# Interface edits in a nanobody against peptidase inhibitor I78

An arginine stands out at this site on peptidase inhibitor I78, projecting from a strand near a phenylalanine and a loop of uncharged residues. Mutants of a 122-residue nanobody directed at the site were each compared with the current lead, the best design up to that point. All structures and binding effects were computed rather than measured, and they may be mistaken.

Target sequence: MRRATVMAGVLLGLGGCSTAPPSAPPPPPPPAVAPPPPTDPGPQPSADSCGAKEVQNLVGRPRSEIPVPVRPELQRVACTTCAVTMDFNPNRLNFFFDAQTGLIKEVRCG

Starting nanobody: EVQLVESGGGLVQAGGSLRLFCAASGFTLSDYVAAWLRQAPGKRREWVAMITLDDSTNYADSVKDRFTISRDNAKNTVSLQMNSLKPEDTAIYFCAASSTETVIEEGDLDHWGQGTQVTVSS

Numbering is sequential along each chain and follows no antibody scheme. In the starting model, the binder's CDR2 and framework residue Trp47 lay against the target loop from Thr81 to Met86. CDR3 reached target residues that included Thr80, Phe96, Lys105, Glu106 and the arginine, Arg108.

## 1. E101D and V103Y

Binding was examined for the E101D/V103Y mutant, and the prediction was a loss relative to the starting design, which remained the lead. In CDR3, Glu101 had formed a hydrogen bond with target Thr80 and a salt bridge with target Lys105, while Val103 rested on target Met86. The mutant could not be placed reliably. Aspartate's shorter reach or tyrosine's bulk may have been responsible.

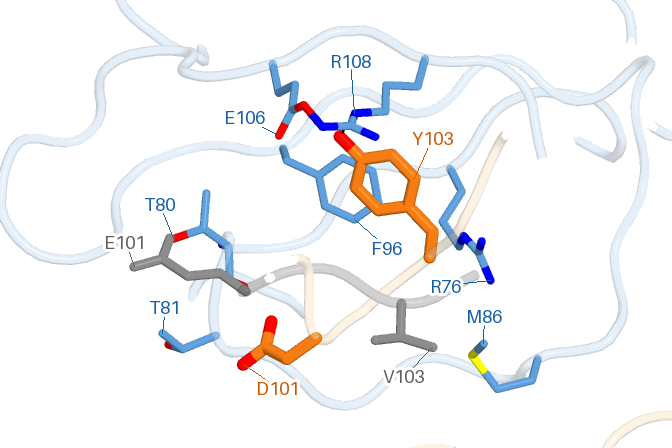
E101D and V103Y near target Thr80, Met86 and Phe96, with old side chains in gray, new ones in orange and target residues in blue. In every panel, a dashed line is a polar contact in that particular model; the text follows the consensus of the predictions, so the two can differ.

## 2. D54S and T100R

Carrying D54S and T100R, the binder was predicted to interact more strongly than the current lead, and both edits were kept. In CDR2, Ser54 stayed against target Thr81 but hydrogen-bonded to its backbone, whereas aspartate had engaged its side chain. In CDR3, Thr100 had lacked a consistent contact. Arg100 formed a salt bridge with target Glu106, although it also approached the like-charged target Arg108. Binder Glu105 gained a salt bridge with that arginine. Better charge pairing is a plausible explanation, but neither edit was tested alone.

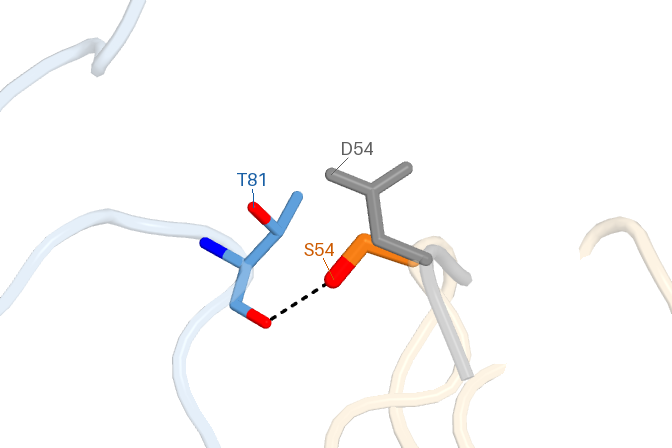
D54S beside target Thr81, with the old binder laid onto the new pose.

## 3. R100F and D108S

Once R100F and D108S were introduced, the nanobody became a much weaker binder in the prediction. These CDR3 edits removed the charges that had paired binder Arg100 with target Glu106 and binder Asp108 with target Arg108. No dependable complex emerged, possibly because neutral side chains could not replace those salt bridges.

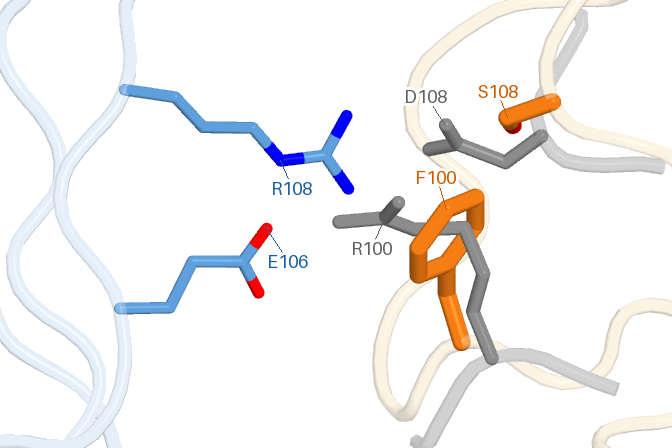
R100F and D108S overlaid on the earlier pose, with target Glu106 and Arg108.

## 4. T102I

For the T102I mutant, computed binding was about level with the current lead, and the edit was not kept. Binder Thr102 in CDR3 had nestled against target Thr80 and Phe96 while hydrogen-bonding to Glu106 and Arg108. Isoleucine touched Thr80, Phe96 and Glu106 without those hydrogen bonds, and binder Met50 lost contact with target Ala83. Added nonpolar surface may have offset these losses.

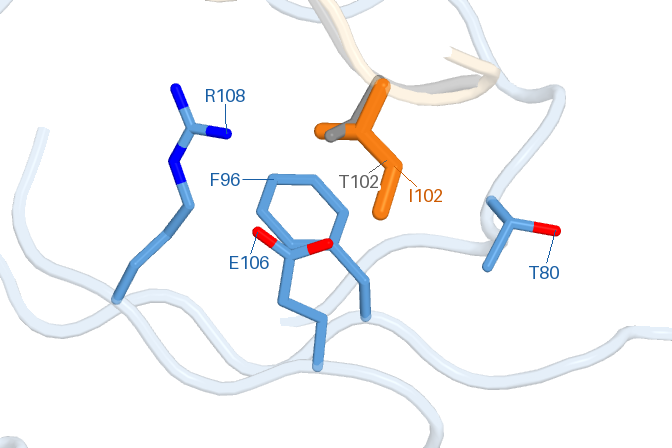
T102I among target Thr80, Phe96, Glu106 and Arg108.

## 5. D108K

With D108K, the binder's modelled interaction was far weaker than that of the current lead. Lysine put a positive charge where binder Asp108 had paired with target Arg108, and no convincing bound arrangement was found. The edit probably exchanged attraction for repulsion.

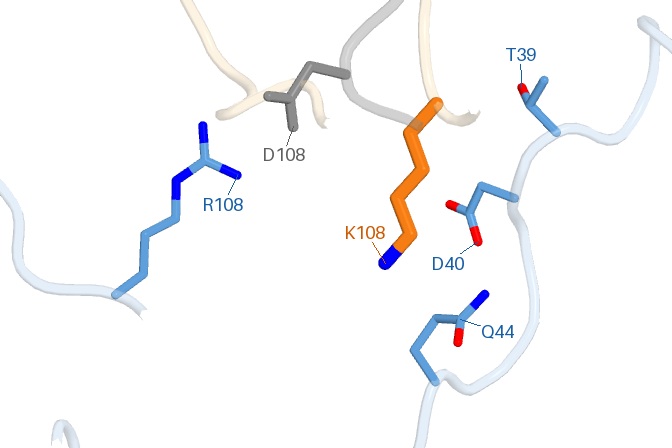
D108K overlaid on the earlier pose, with target Thr39, Asp40, Gln44 and Arg108.

## 6. V103T and G107K

Introducing V103T and G107K made predicted binding much weaker. In CDR3, Val103 had lain against target Met86, and Gly107 had only grazed target Thr39. The mutant's position was uncertain, so the cost could have come from a hydroxyl at a nonpolar contact, a long charged residue replacing flexible glycine, or both.

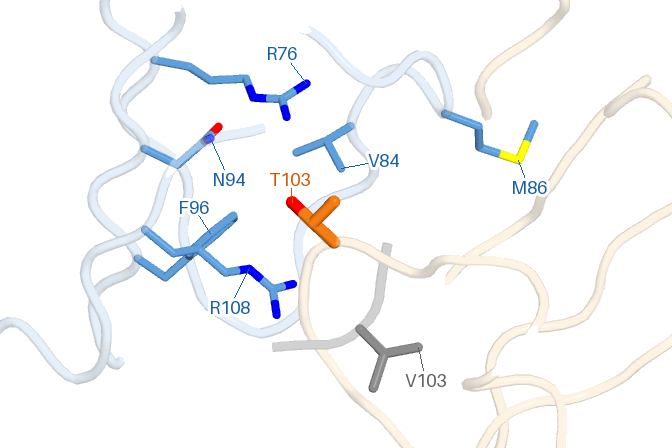
V103T with target Val84, Met86, Phe96 and Arg108.

## 7. N58E and V103N

Binding was computed for the N58E/V103N mutant, and the result was a large loss relative to the current lead. Asn58 in CDR2 had touched target Ala83 and Val84 and hydrogen-bonded to the Ala83 backbone. Glutamate lacks asparagine's hydrogen-bond donor, while V103N put a polar group where the binder had met target Met86. Either could have hurt, and the new contacts could not be established.

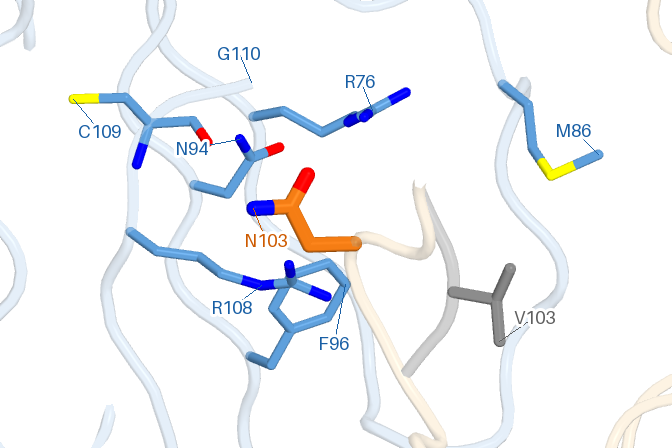
V103N overlaid on the earlier pose, with target Arg76, Met86, Asn94 and Phe96.

## 8. D108L

Carrying D108L, the binder was expected to hold the target far more weakly than the current lead. Leucine resembles aspartate in shape but cannot form the salt bridge with target Arg108, and no trustworthy complex was obtained. Because a neutral residue also fared poorly, the loss seen with lysine probably reflected more than repulsion: the negative charge itself appeared to matter.

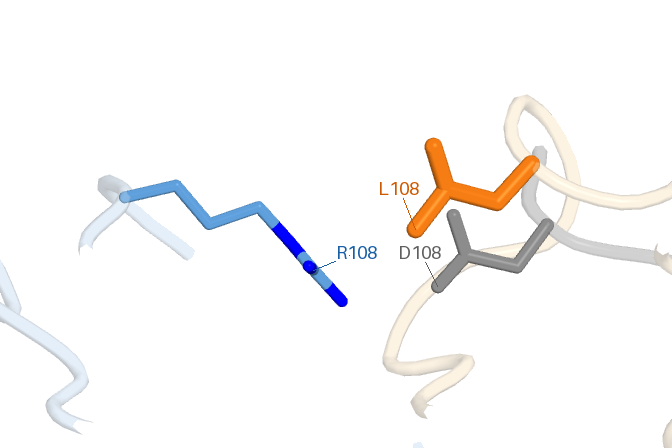
D108L beside target Arg108.

## 9. T57M and T102Y

Once T57M and T102Y were introduced, predicted binding fell sharply. Thr57 in CDR2 had only brushed target Ala83, whereas binder Thr102 had been closely engaged with target Thr80, Phe96, Glu106 and Arg108. Tyrosine may have been too large for that space, but the mutant's placement was unreliable and a cost from methionine could not be excluded.

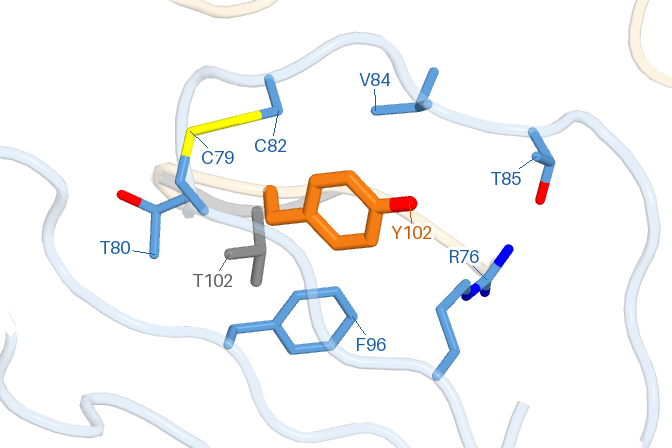
T102Y with target Arg76, Thr80, Val84 and Phe96.

## 10. S54D and D108A

For the S54D/D108A mutant, the prediction was a large loss relative to the current lead. Aspartate returned where binder Ser54 had bonded to the target Thr81 backbone, and alanine removed the binder's acidic partner for target Arg108. The bound geometry was unresolved. Given the single edits at binder position 108, the missing carboxylate may have been enough to cause the loss.

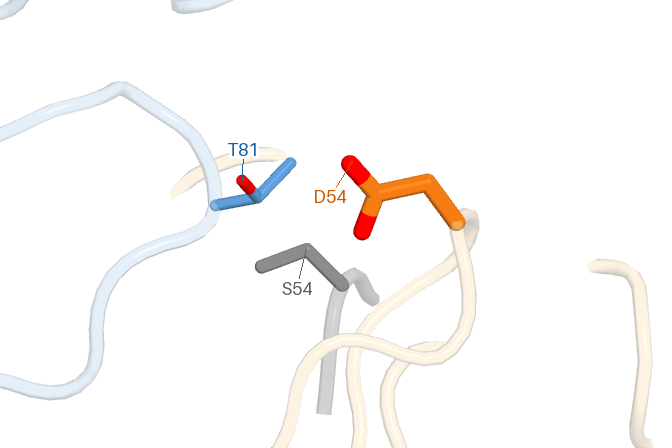
S54D beside target Thr81.

## 11. I104D and D108W

With I104D and D108W, the computed interaction was far weaker than that of the current lead. Ile104 in CDR3 had rested against target Phe96, Arg108 and Gly110. Aspartate offered less nonpolar surface there, and tryptophan could not reproduce the salt bridge of binder Asp108. No credible complex was found, so an acid at position 104 evidently did not compensate in this combination.

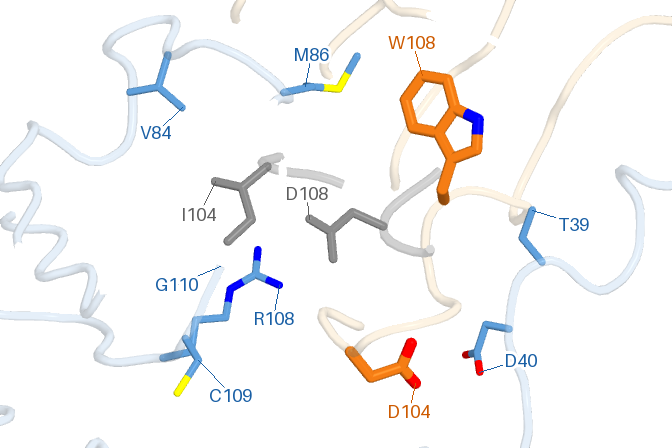
I104D and D108W overlaid on the earlier pose, with target Met86, Arg108 and Gly110.

## 12. T102V

Once T102V was introduced, the nanobody became a tighter binder in the prediction, and the edit was kept. Valine retained the contacts with target Thr80 and Phe96 and the hydrogen bond from its own backbone to target Arg108. The threonine hydroxyl's bonds to target Glu106 and Arg108 disappeared, the binder shifted, and its Asn58 lost the bond to the target Ala83 backbone.

Valine is about the size of threonine but nonpolar. This spot seemed to favor a compact hydrophobic residue, since the larger isoleucine had lost the backbone bond and brought no gain.

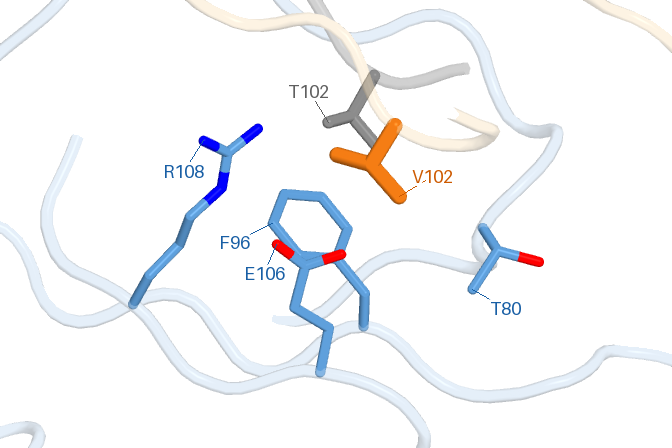
T102V among target Thr80, Phe96, Glu106 and Arg108.

## 13. N58Y

Binding was examined for the N58Y mutant, and the prediction was a large gain over the current lead, so the edit was carried forward. Binder Asn58 had by then been resting on target Val84 and bonding to its backbone. Tyrosine instead lay against target Thr85 and Met86. The binder shifted again, its Ser54 gaining a hydrogen bond to the target Thr81 side chain and its framework Phe94 meeting target Pro35. The broad ring probably covered this uncharged loop better, although the contacts gained elsewhere may also have contributed.

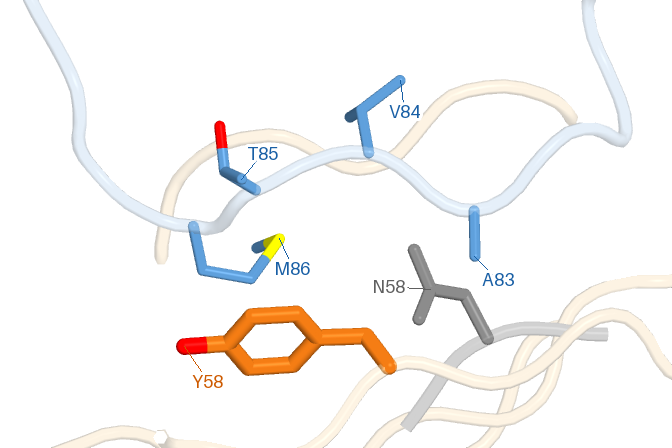
N58Y along target Ala83, Val84, Thr85 and Met86.

## 14. G107F and D108Y

Carrying G107F and D108Y, the binder was predicted to interact far more weakly than the current lead. Binder Gly107 had made only marginal contact with target Pro38, while its neighbour Asp108 still paired with target Arg108. The mutant could not be positioned with confidence. Loss of the salt bridge was a likely cause, though adjacent aromatic rings might also have distorted CDR3.

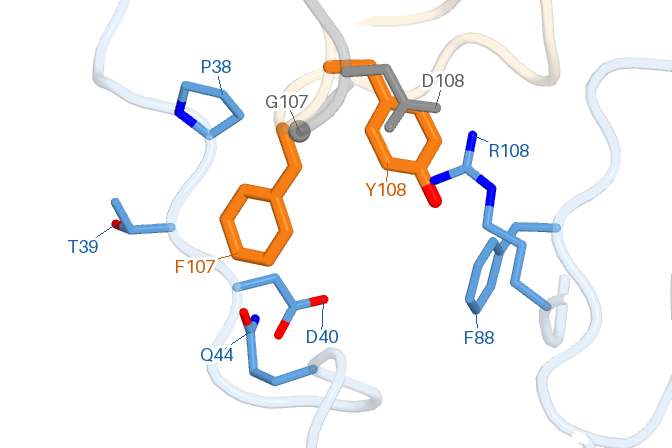
G107F and D108Y overlaid on the earlier pose, with target Pro38, Phe88 and Arg108.

## 15. S54D and Y58Q

Introducing S54D and Y58Q made modelled binding much weaker. Binder Asp54 kept a hydrogen bond to the target Thr81 side chain but not to its backbone. Binder Gln58 touched target Ala83 and bonded to the Val84 backbone, giving up tyrosine's contacts with Thr85 and Met86. As the binder moved, its Thr52 lost the Thr81 backbone bond and the Ala83 contact, and its Ser56 left target Cys82. Together the edits appeared to loosen much of CDR2.

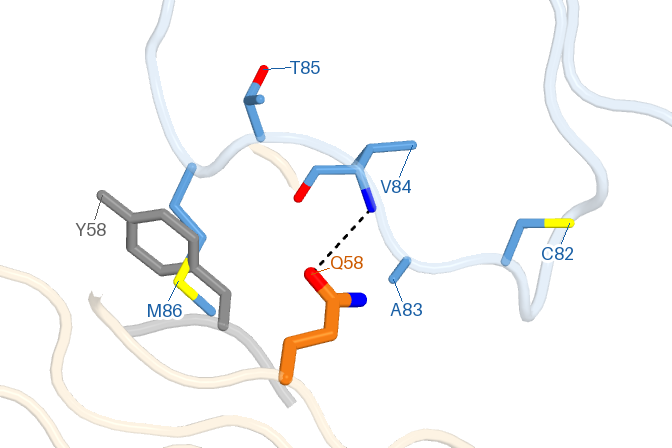
Y58Q along the target loop from Cys82 to Met86.

## 16. Y58T

For the Y58T mutant, the computed result was a loss relative to the current lead. Threonine touched target Ala83 and Met86 and bonded to the Val84 backbone, but lacked tyrosine's contact with Thr85. Binder Ser54 lost its bond to the target Thr81 side chain, and binder Ser56 lost its contact with target Cys82 and its bond to the Ala83 backbone. This suggested that tyrosine also helped to seat its CDR2 neighbours.

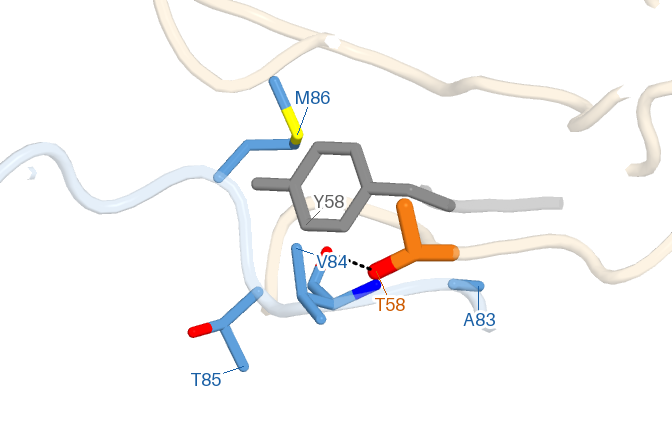
Y58T with target Ala83, Val84, Thr85 and Met86.

## What the predictions favor

The best design was mutant 13, which carried D54S, N58Y, T100R and T102V. It was predicted to bind far better than the starting nanobody, with moderate confidence in the modelled interface.

Final sequence: EVQLVESGGGLVQAGGSLRLFCAASGFTLSDYVAAWLRQAPGKRREWVAMITLSDSTYYADSVKDRFTISRDNAKNTVSLQMNSLKPEDTAIYFCAASSREVVIEEGDLDHWGQGTQVTVSS

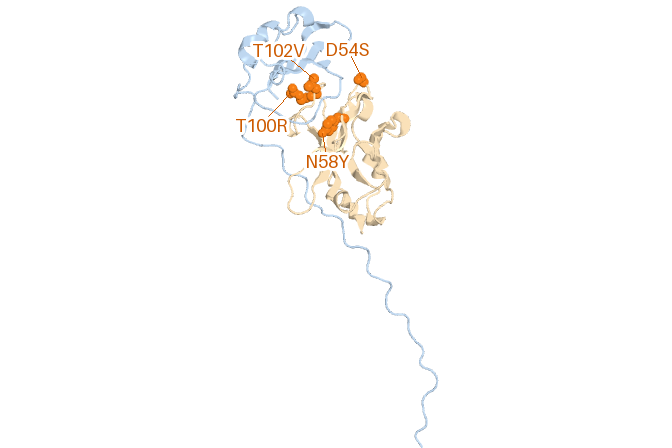
The final complex, with the target in pale blue, the binder in pale orange and the side chains that differ from the start as orange spheres.

Along the target loop from Thr81 to Met86, the predictions favor tyrosine at binder position 58, covering target Thr85 and Met86. Beside it, the binder's small polar Thr52, Ser54 and Ser56 supplied hydrogen bonds to the loop's backbone.

In CDR3, they favor aspartate at position 108, opposite target Arg108, and a compact nonpolar valine at position 102, against target Thr80 and Phe96. Binder Arg100 and Glu101 complemented target Glu106 and Lys105, respectively, and positions 103 and 104 remained hydrophobic. Support for these latter choices, and for Ser54, is less direct because they were edited only in pairs.

The predictions argue most clearly against replacing binder Asp108, since every mutant lacking it fared far worse. They also disfavor smaller polar residues in place of Tyr58 and, more tentatively, an aromatic ring at position 102 or polar side chains at 103 and 104.